# Designing a minibinder against Leptospira RelE

The target is the toxin RelE from Leptospira.

Target sequence: MKRIFIHLSDFDLFWKKAGLEDEELKKLQEFLLENPKYGPVIKGSNGIRKIRWKKKGIGKSGGVRVFYLDIEEFSVLFLITLLEKNDKENLSKKELVVLAELVTSLKELIQSKRVQHEKRK

Starting binder: MKKSKKDQETANRVFLMFLRILLDMLMSGYDDNDLIEDIFDVLEKKMNKYNMPDEARELFREFKAVIFNYKKSKLRDLEEKLNKLDDKYFRRR

Every structure and outcome here is a model's prediction, and none has been measured in the lab.

## Helix 1 and its neighbors

Trial 1. What happens when the binder takes M17Y and F18L, both in its first helix?

Result: The pair is expected to help, and this design becomes the parent, the basis for further substitutions. Y17 keeps methionine's hydrophobic contacts with target V98, L99 and L102 and also reaches L8. The smaller L18 holds target L102 but gives up S105 and L106. The broad tyrosine ring may bridge the surface better, though the two effects cannot be separated.

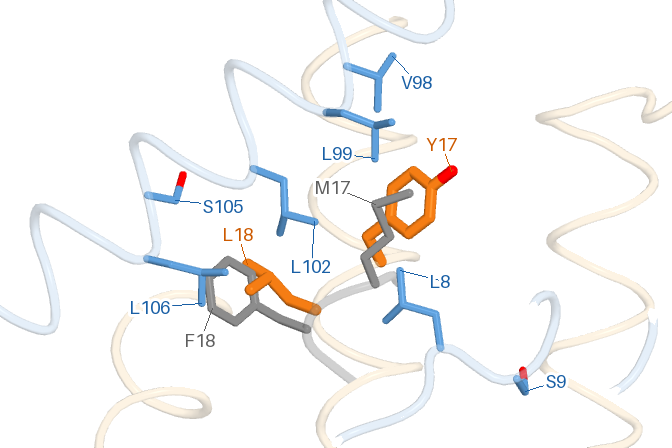
M17Y and F18L near target L8, V98, L99, L102, S105 and L106, with old side chains gray, new ones orange and target residues blue. Throughout, dashed lines are the polar contacts of just the one model drawn; a bond that most other predictions lack is treated as absent in the text.

Trial 2. How does L18M fare at one of those positions?

Result: Predicted binding is about the same, so the parent stays. Leucine rests against target L102, while flexible methionine only grazes L102, S105 and L109. Its extra reach seems to add little.

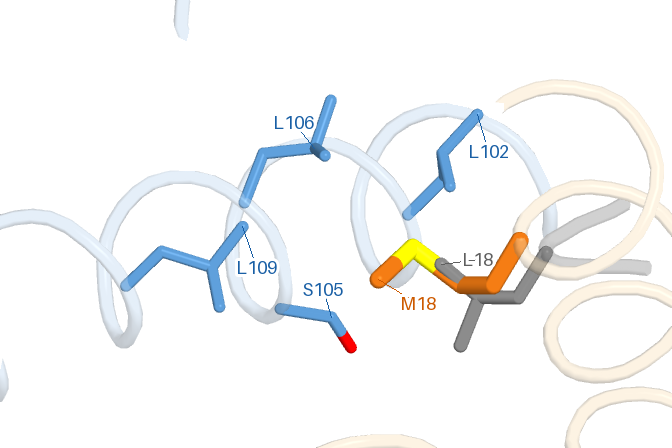
L18M beside target L102, S105, L106 and L109.

Trial 3. What about Y17R, together with D38E in helix 2?

Result: By the model, the design is less likely to bind. It cannot be placed reliably, so its contacts are unknown. Arginine would bring a charge into tyrosine's hydrophobic patch, a plausible cost, but lengthening D38 beside target L109 could also contribute.

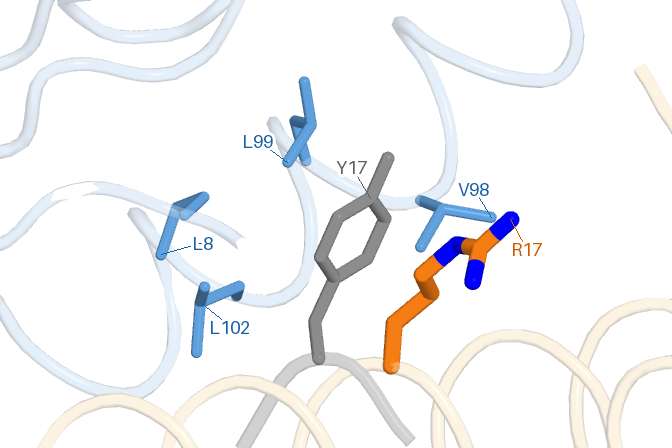
Y17R with target L8, V98, L99 and L102.

Trial 4. What follows from I39V in helix 2 and R92V in the binder's tail?

Result: Predicted binding is weaker, and the pose becomes uncertain. In the parent, I39 only brushes target L109, and R92 is just within reach of target F14. Such light contacts do not explain the loss.

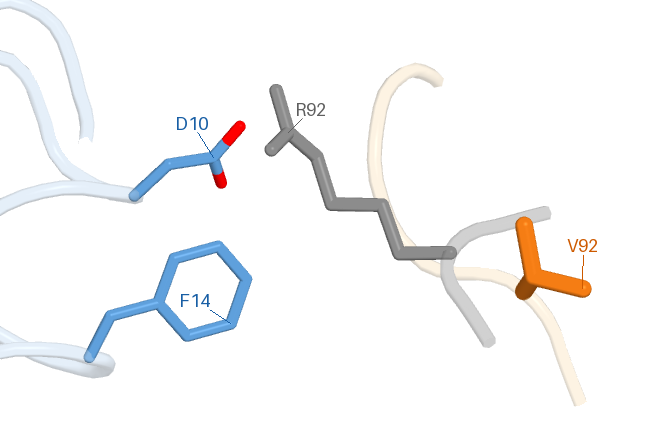
R92V near target D10 and F14.

Trial 5. How do two aromatic substitutions, I21Y and L35F, play out?

Result: They are expected to hurt badly, and the model finds no dependable arrangement. Binder I21 nestles among target I6, L8, F78, L102 and L106, while L35 leans on F74. Either larger ring might crowd its site.

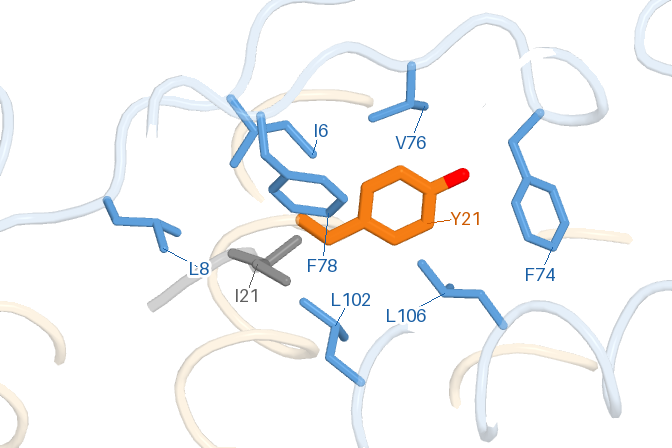
I21Y among target I6, L8, F78, L102 and L106.

Trial 6. What does Y17I do on its own?

Result: The model makes binding far less likely and settles on no pose. Isoleucine is hydrophobic, but it is short and branched near the backbone, so it probably cannot span target L8, V98, L99 and L102 as tyrosine does.

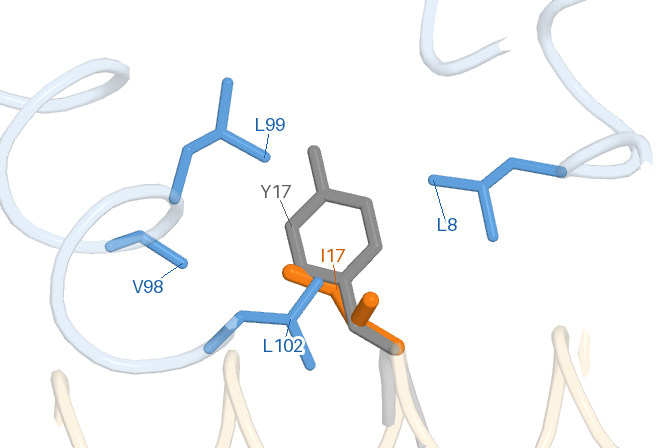
Y17I, overlaid on the parent's pose, with target L8, V98, L99 and L102.

## The face of the target's long helix and the L8 loop

Trial 7. What is the effect of V42L in the binder's helix 2?

Result: Predicted binding is much stronger, making this the new parent. Valine touches target L109, whereas leucine meets S105, one helical turn away. The longer side chain may fill space between the helices, and leucine also generally suits a helix better than valine.

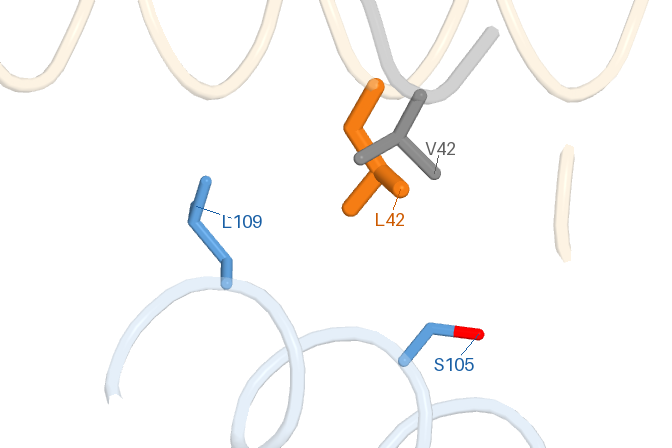
V42L opposite target S105 and L109.

Trial 8. What comes of Y17F, which removes a single hydroxyl?

Result: This is expected to hurt a great deal. Phenylalanine retains target L8, V98, L99 and L102 but loses the contact tyrosine makes with S9 in this parent. That suggests the polar tip matters, although no hydrogen bond is modelled for it.

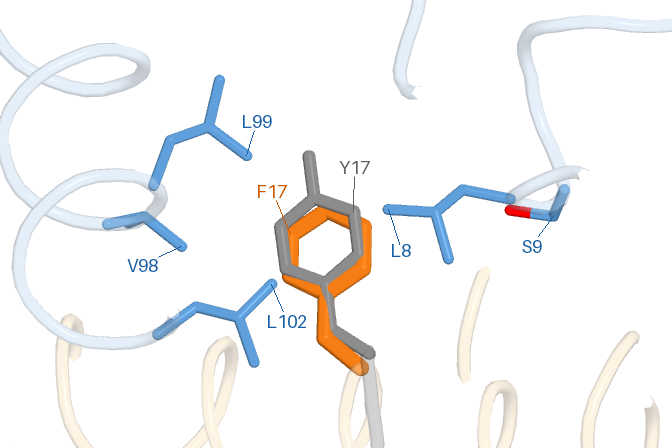
Y17F with target L8, S9, V98, L99 and L102.

Trial 9. How does the interface respond to I21E?

Result: Predicted binding weakens. Glutamate keeps target L8 and hydrogen-bonds to the S9 backbone, but abandons I6, F78 and L106. The pose shifts, taking binder Y17 and R20 off target L8 and binder D24 off I6. One hydrogen bond apparently cannot replace that hydrophobic packing.

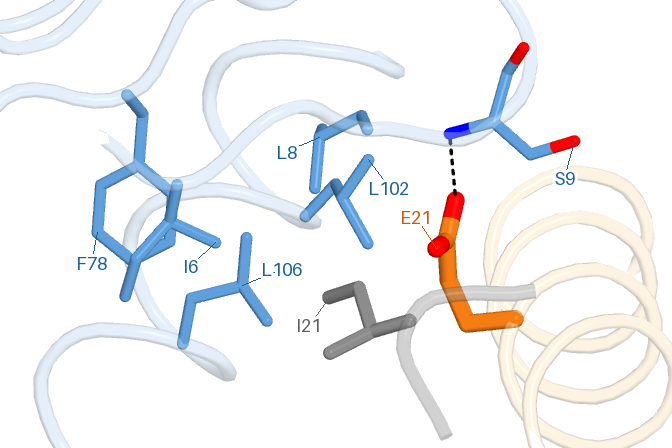
I21E near target I6, L8, S9, F78 and L106.

Trial 10. And T10L, earlier in helix 1?

Result: The model rates binding as less likely. Leucine keeps threonine's contacts with target V98 and E101 and adds V97, while binder I21 trades target I6 for L102. The added bulk may nudge the helix, but the cause is unclear.

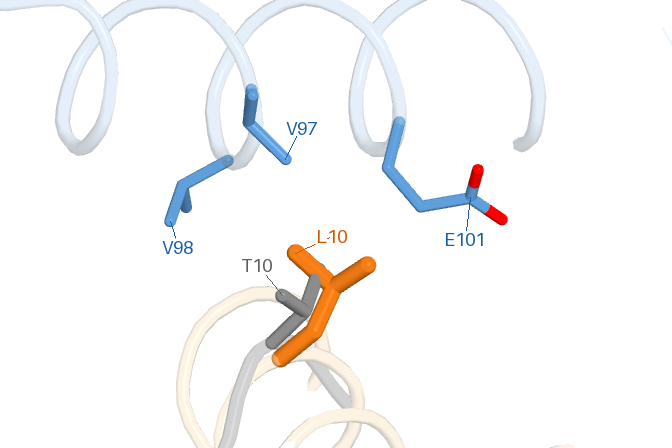
T10L beside target V97, V98 and E101.

## Helix 4 and target S9 and D10

Trial 11. What does the charge reversal D86K do in the binder's helix 4?

Result: It is expected to hurt. Aspartate only skims target S9, while lysine lies against it and forms a salt bridge with D10. Elsewhere, binder D24 loses its hydrogen bond to the target H7 backbone, and D32 replaces D38 as the partner of target K113. An attractive local pairing need not improve the whole interface.

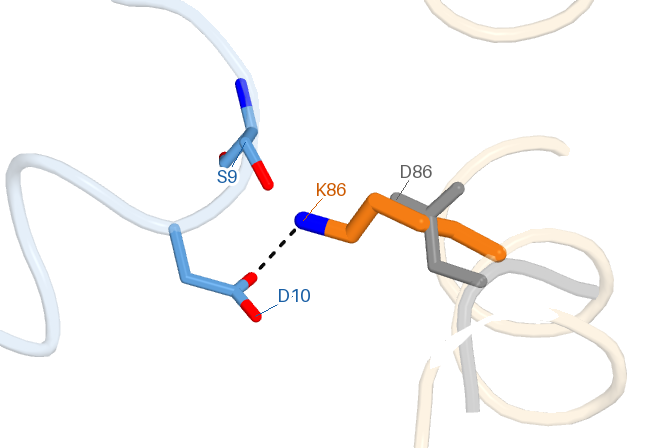
D86K with target S9 and D10.

Trial 12. What if the same position takes D86E?

Result: Binding is predicted to be stronger, and E86 is carried forward. Glutamate sits near the like charge of target D10, normally a drawback, while binder R92 gains a salt bridge to D10. That bridge might compensate, but the contacts give no clear explanation.

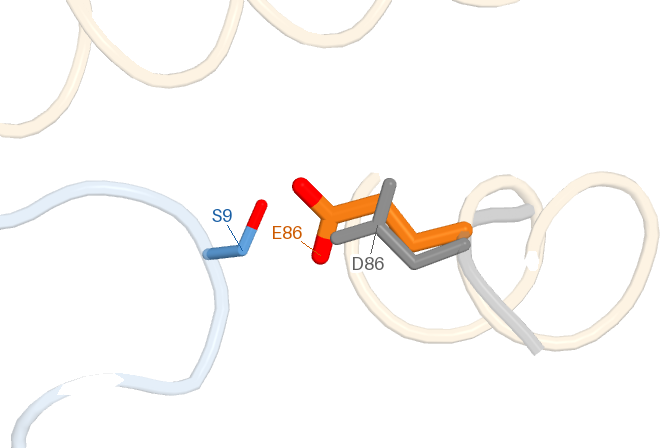
D86E next to target S9.

## Along helices 1 and 2

Trial 13. What happens with V14I in helix 1 and Y30I in the following loop?

Result: Predicted binding is far weaker. I14 keeps target E101 and L102 but loses V98. I30 keeps target I4 but loses V76 and the hydrogen bond to the F74 backbone. Salt bridges from binder K46 to target E101 and binder R92 to target D10 also disappear. Either substitution could be responsible.

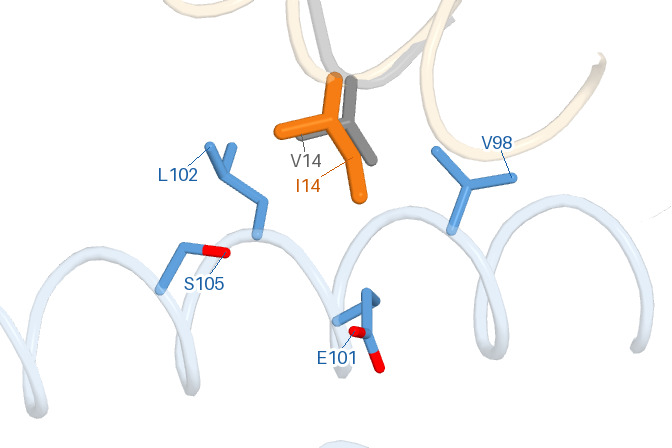
V14I with target V98, E101, L102 and S105.

Trial 14. How does L42I, a swap between isomers, compare?

Result: The design is less likely to bind, by the model. Leucine in this parent touches both target S105 and L109, and so does isoleucine, so those contacts do not explain the difference. Isoleucine shares valine's branching near the backbone, which may suit this helical site less well.

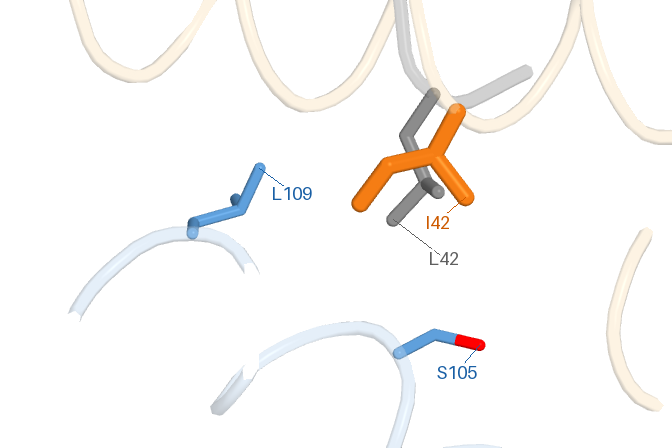
L42I facing target S105 and L109.

## Around the target's first strand and the loop after it

Trial 15. What do D24E in helix 1 and V66L in helix 3 bring?

Result: Together they are expected to help, and both join the parent. E24 stays against target I6 but drops aspartate's hydrogen bond to the H7 backbone. Position 66 makes no stable target contact with either residue, so any effect is presumably indirect. Binder E86 now hydrogen-bonds to target S9 and is clear of D10, though binder R92 loses its bridge to D10. Neither substitution can be credited alone.

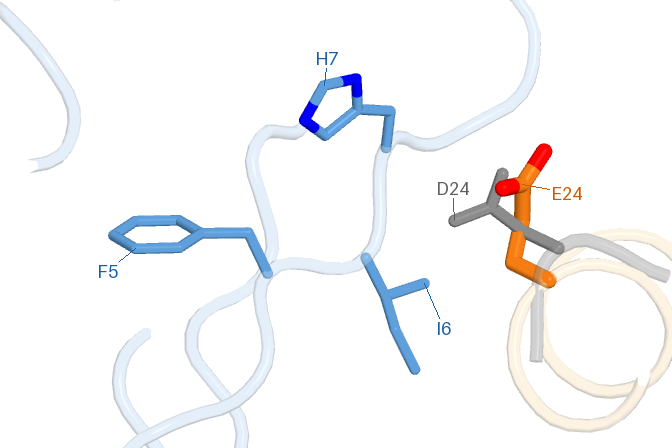
D24E alongside target F5, I6 and H7.

Trial 16. Where does E86Y lead?

Result: To weaker predicted binding. Tyrosine lies against target S9 and D10 but lacks glutamate's hydrogen bond to S9. Of the residues tried here, glutamate may best combine reach with a hydrogen-bonding tip.

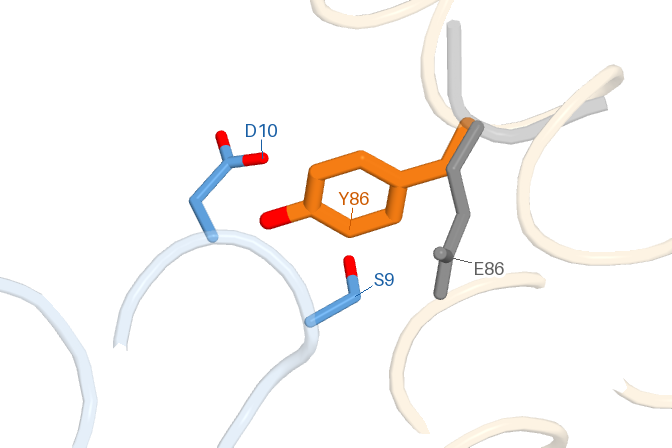
E86Y against target S9 and D10.

Trial 17. What is the outcome of R20M with I21T?

Result: Binding becomes much less likely in the model. M20 keeps arginine's contact with target L8 and adds S9. The smaller, polar T21 keeps target F78 and picks up I6 but loses L8 and L106, while binder E86 no longer rests against S9. Poorer hydrophobic packing at 21 would fit the I21E result, but R20M may share the blame.

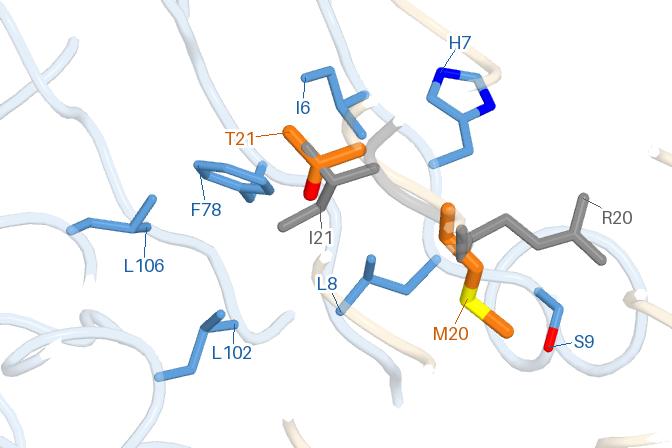
R20M and I21T near target I6, L8, S9, F78 and L106.

## The whole interface

The best design comes from trial 15 and carries M17Y, F18L, D24E, V42L, V66L and D86E. Its predicted binding is far stronger than the starting binder's, and the model is confident in its interface.

Final binder: MKKSKKDQETANRVFLYLLRILLEMLMSGYDDNDLIEDIFDLLEKKMNKYNMPDEARELFREFKALIFNYKKSKLRDLEEKLNKLEDKYFRRR

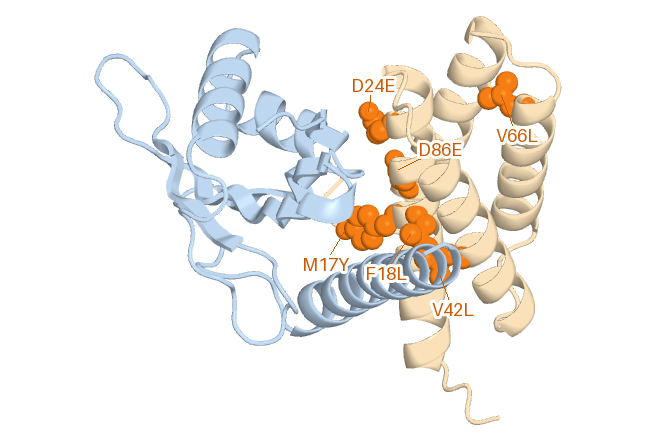
The final complex, with the target pale blue, the binder pale orange and side chains that differ from the start as orange spheres.

The predictions favor a binder that covers target L8, F78, V98, L99, L102 and L106 with closely fitted, mostly hydrophobic side chains. On the binder, that means tyrosine at 17, isoleucine at 21, and leucine or methionine at 18. Leucine is preferred at 42, facing target S105 and L109.

Around this core, the model favors a small threonine at binder position 10 and glutamate at 86, by target S9. Binder V14, Y30 and E24 also belong to the favored interface, though they were only tested in paired substitutions. Binder K46 and D32 supply modelled salt bridges to target E101 and K113.

The predictions argue against phenylalanine or isoleucine at 17, a negative charge at 21, valine or isoleucine at 42, and lysine or tyrosine at 86. They also discourage judging a substitution by one new contact, since several variants gain one and are still expected to bind more weakly.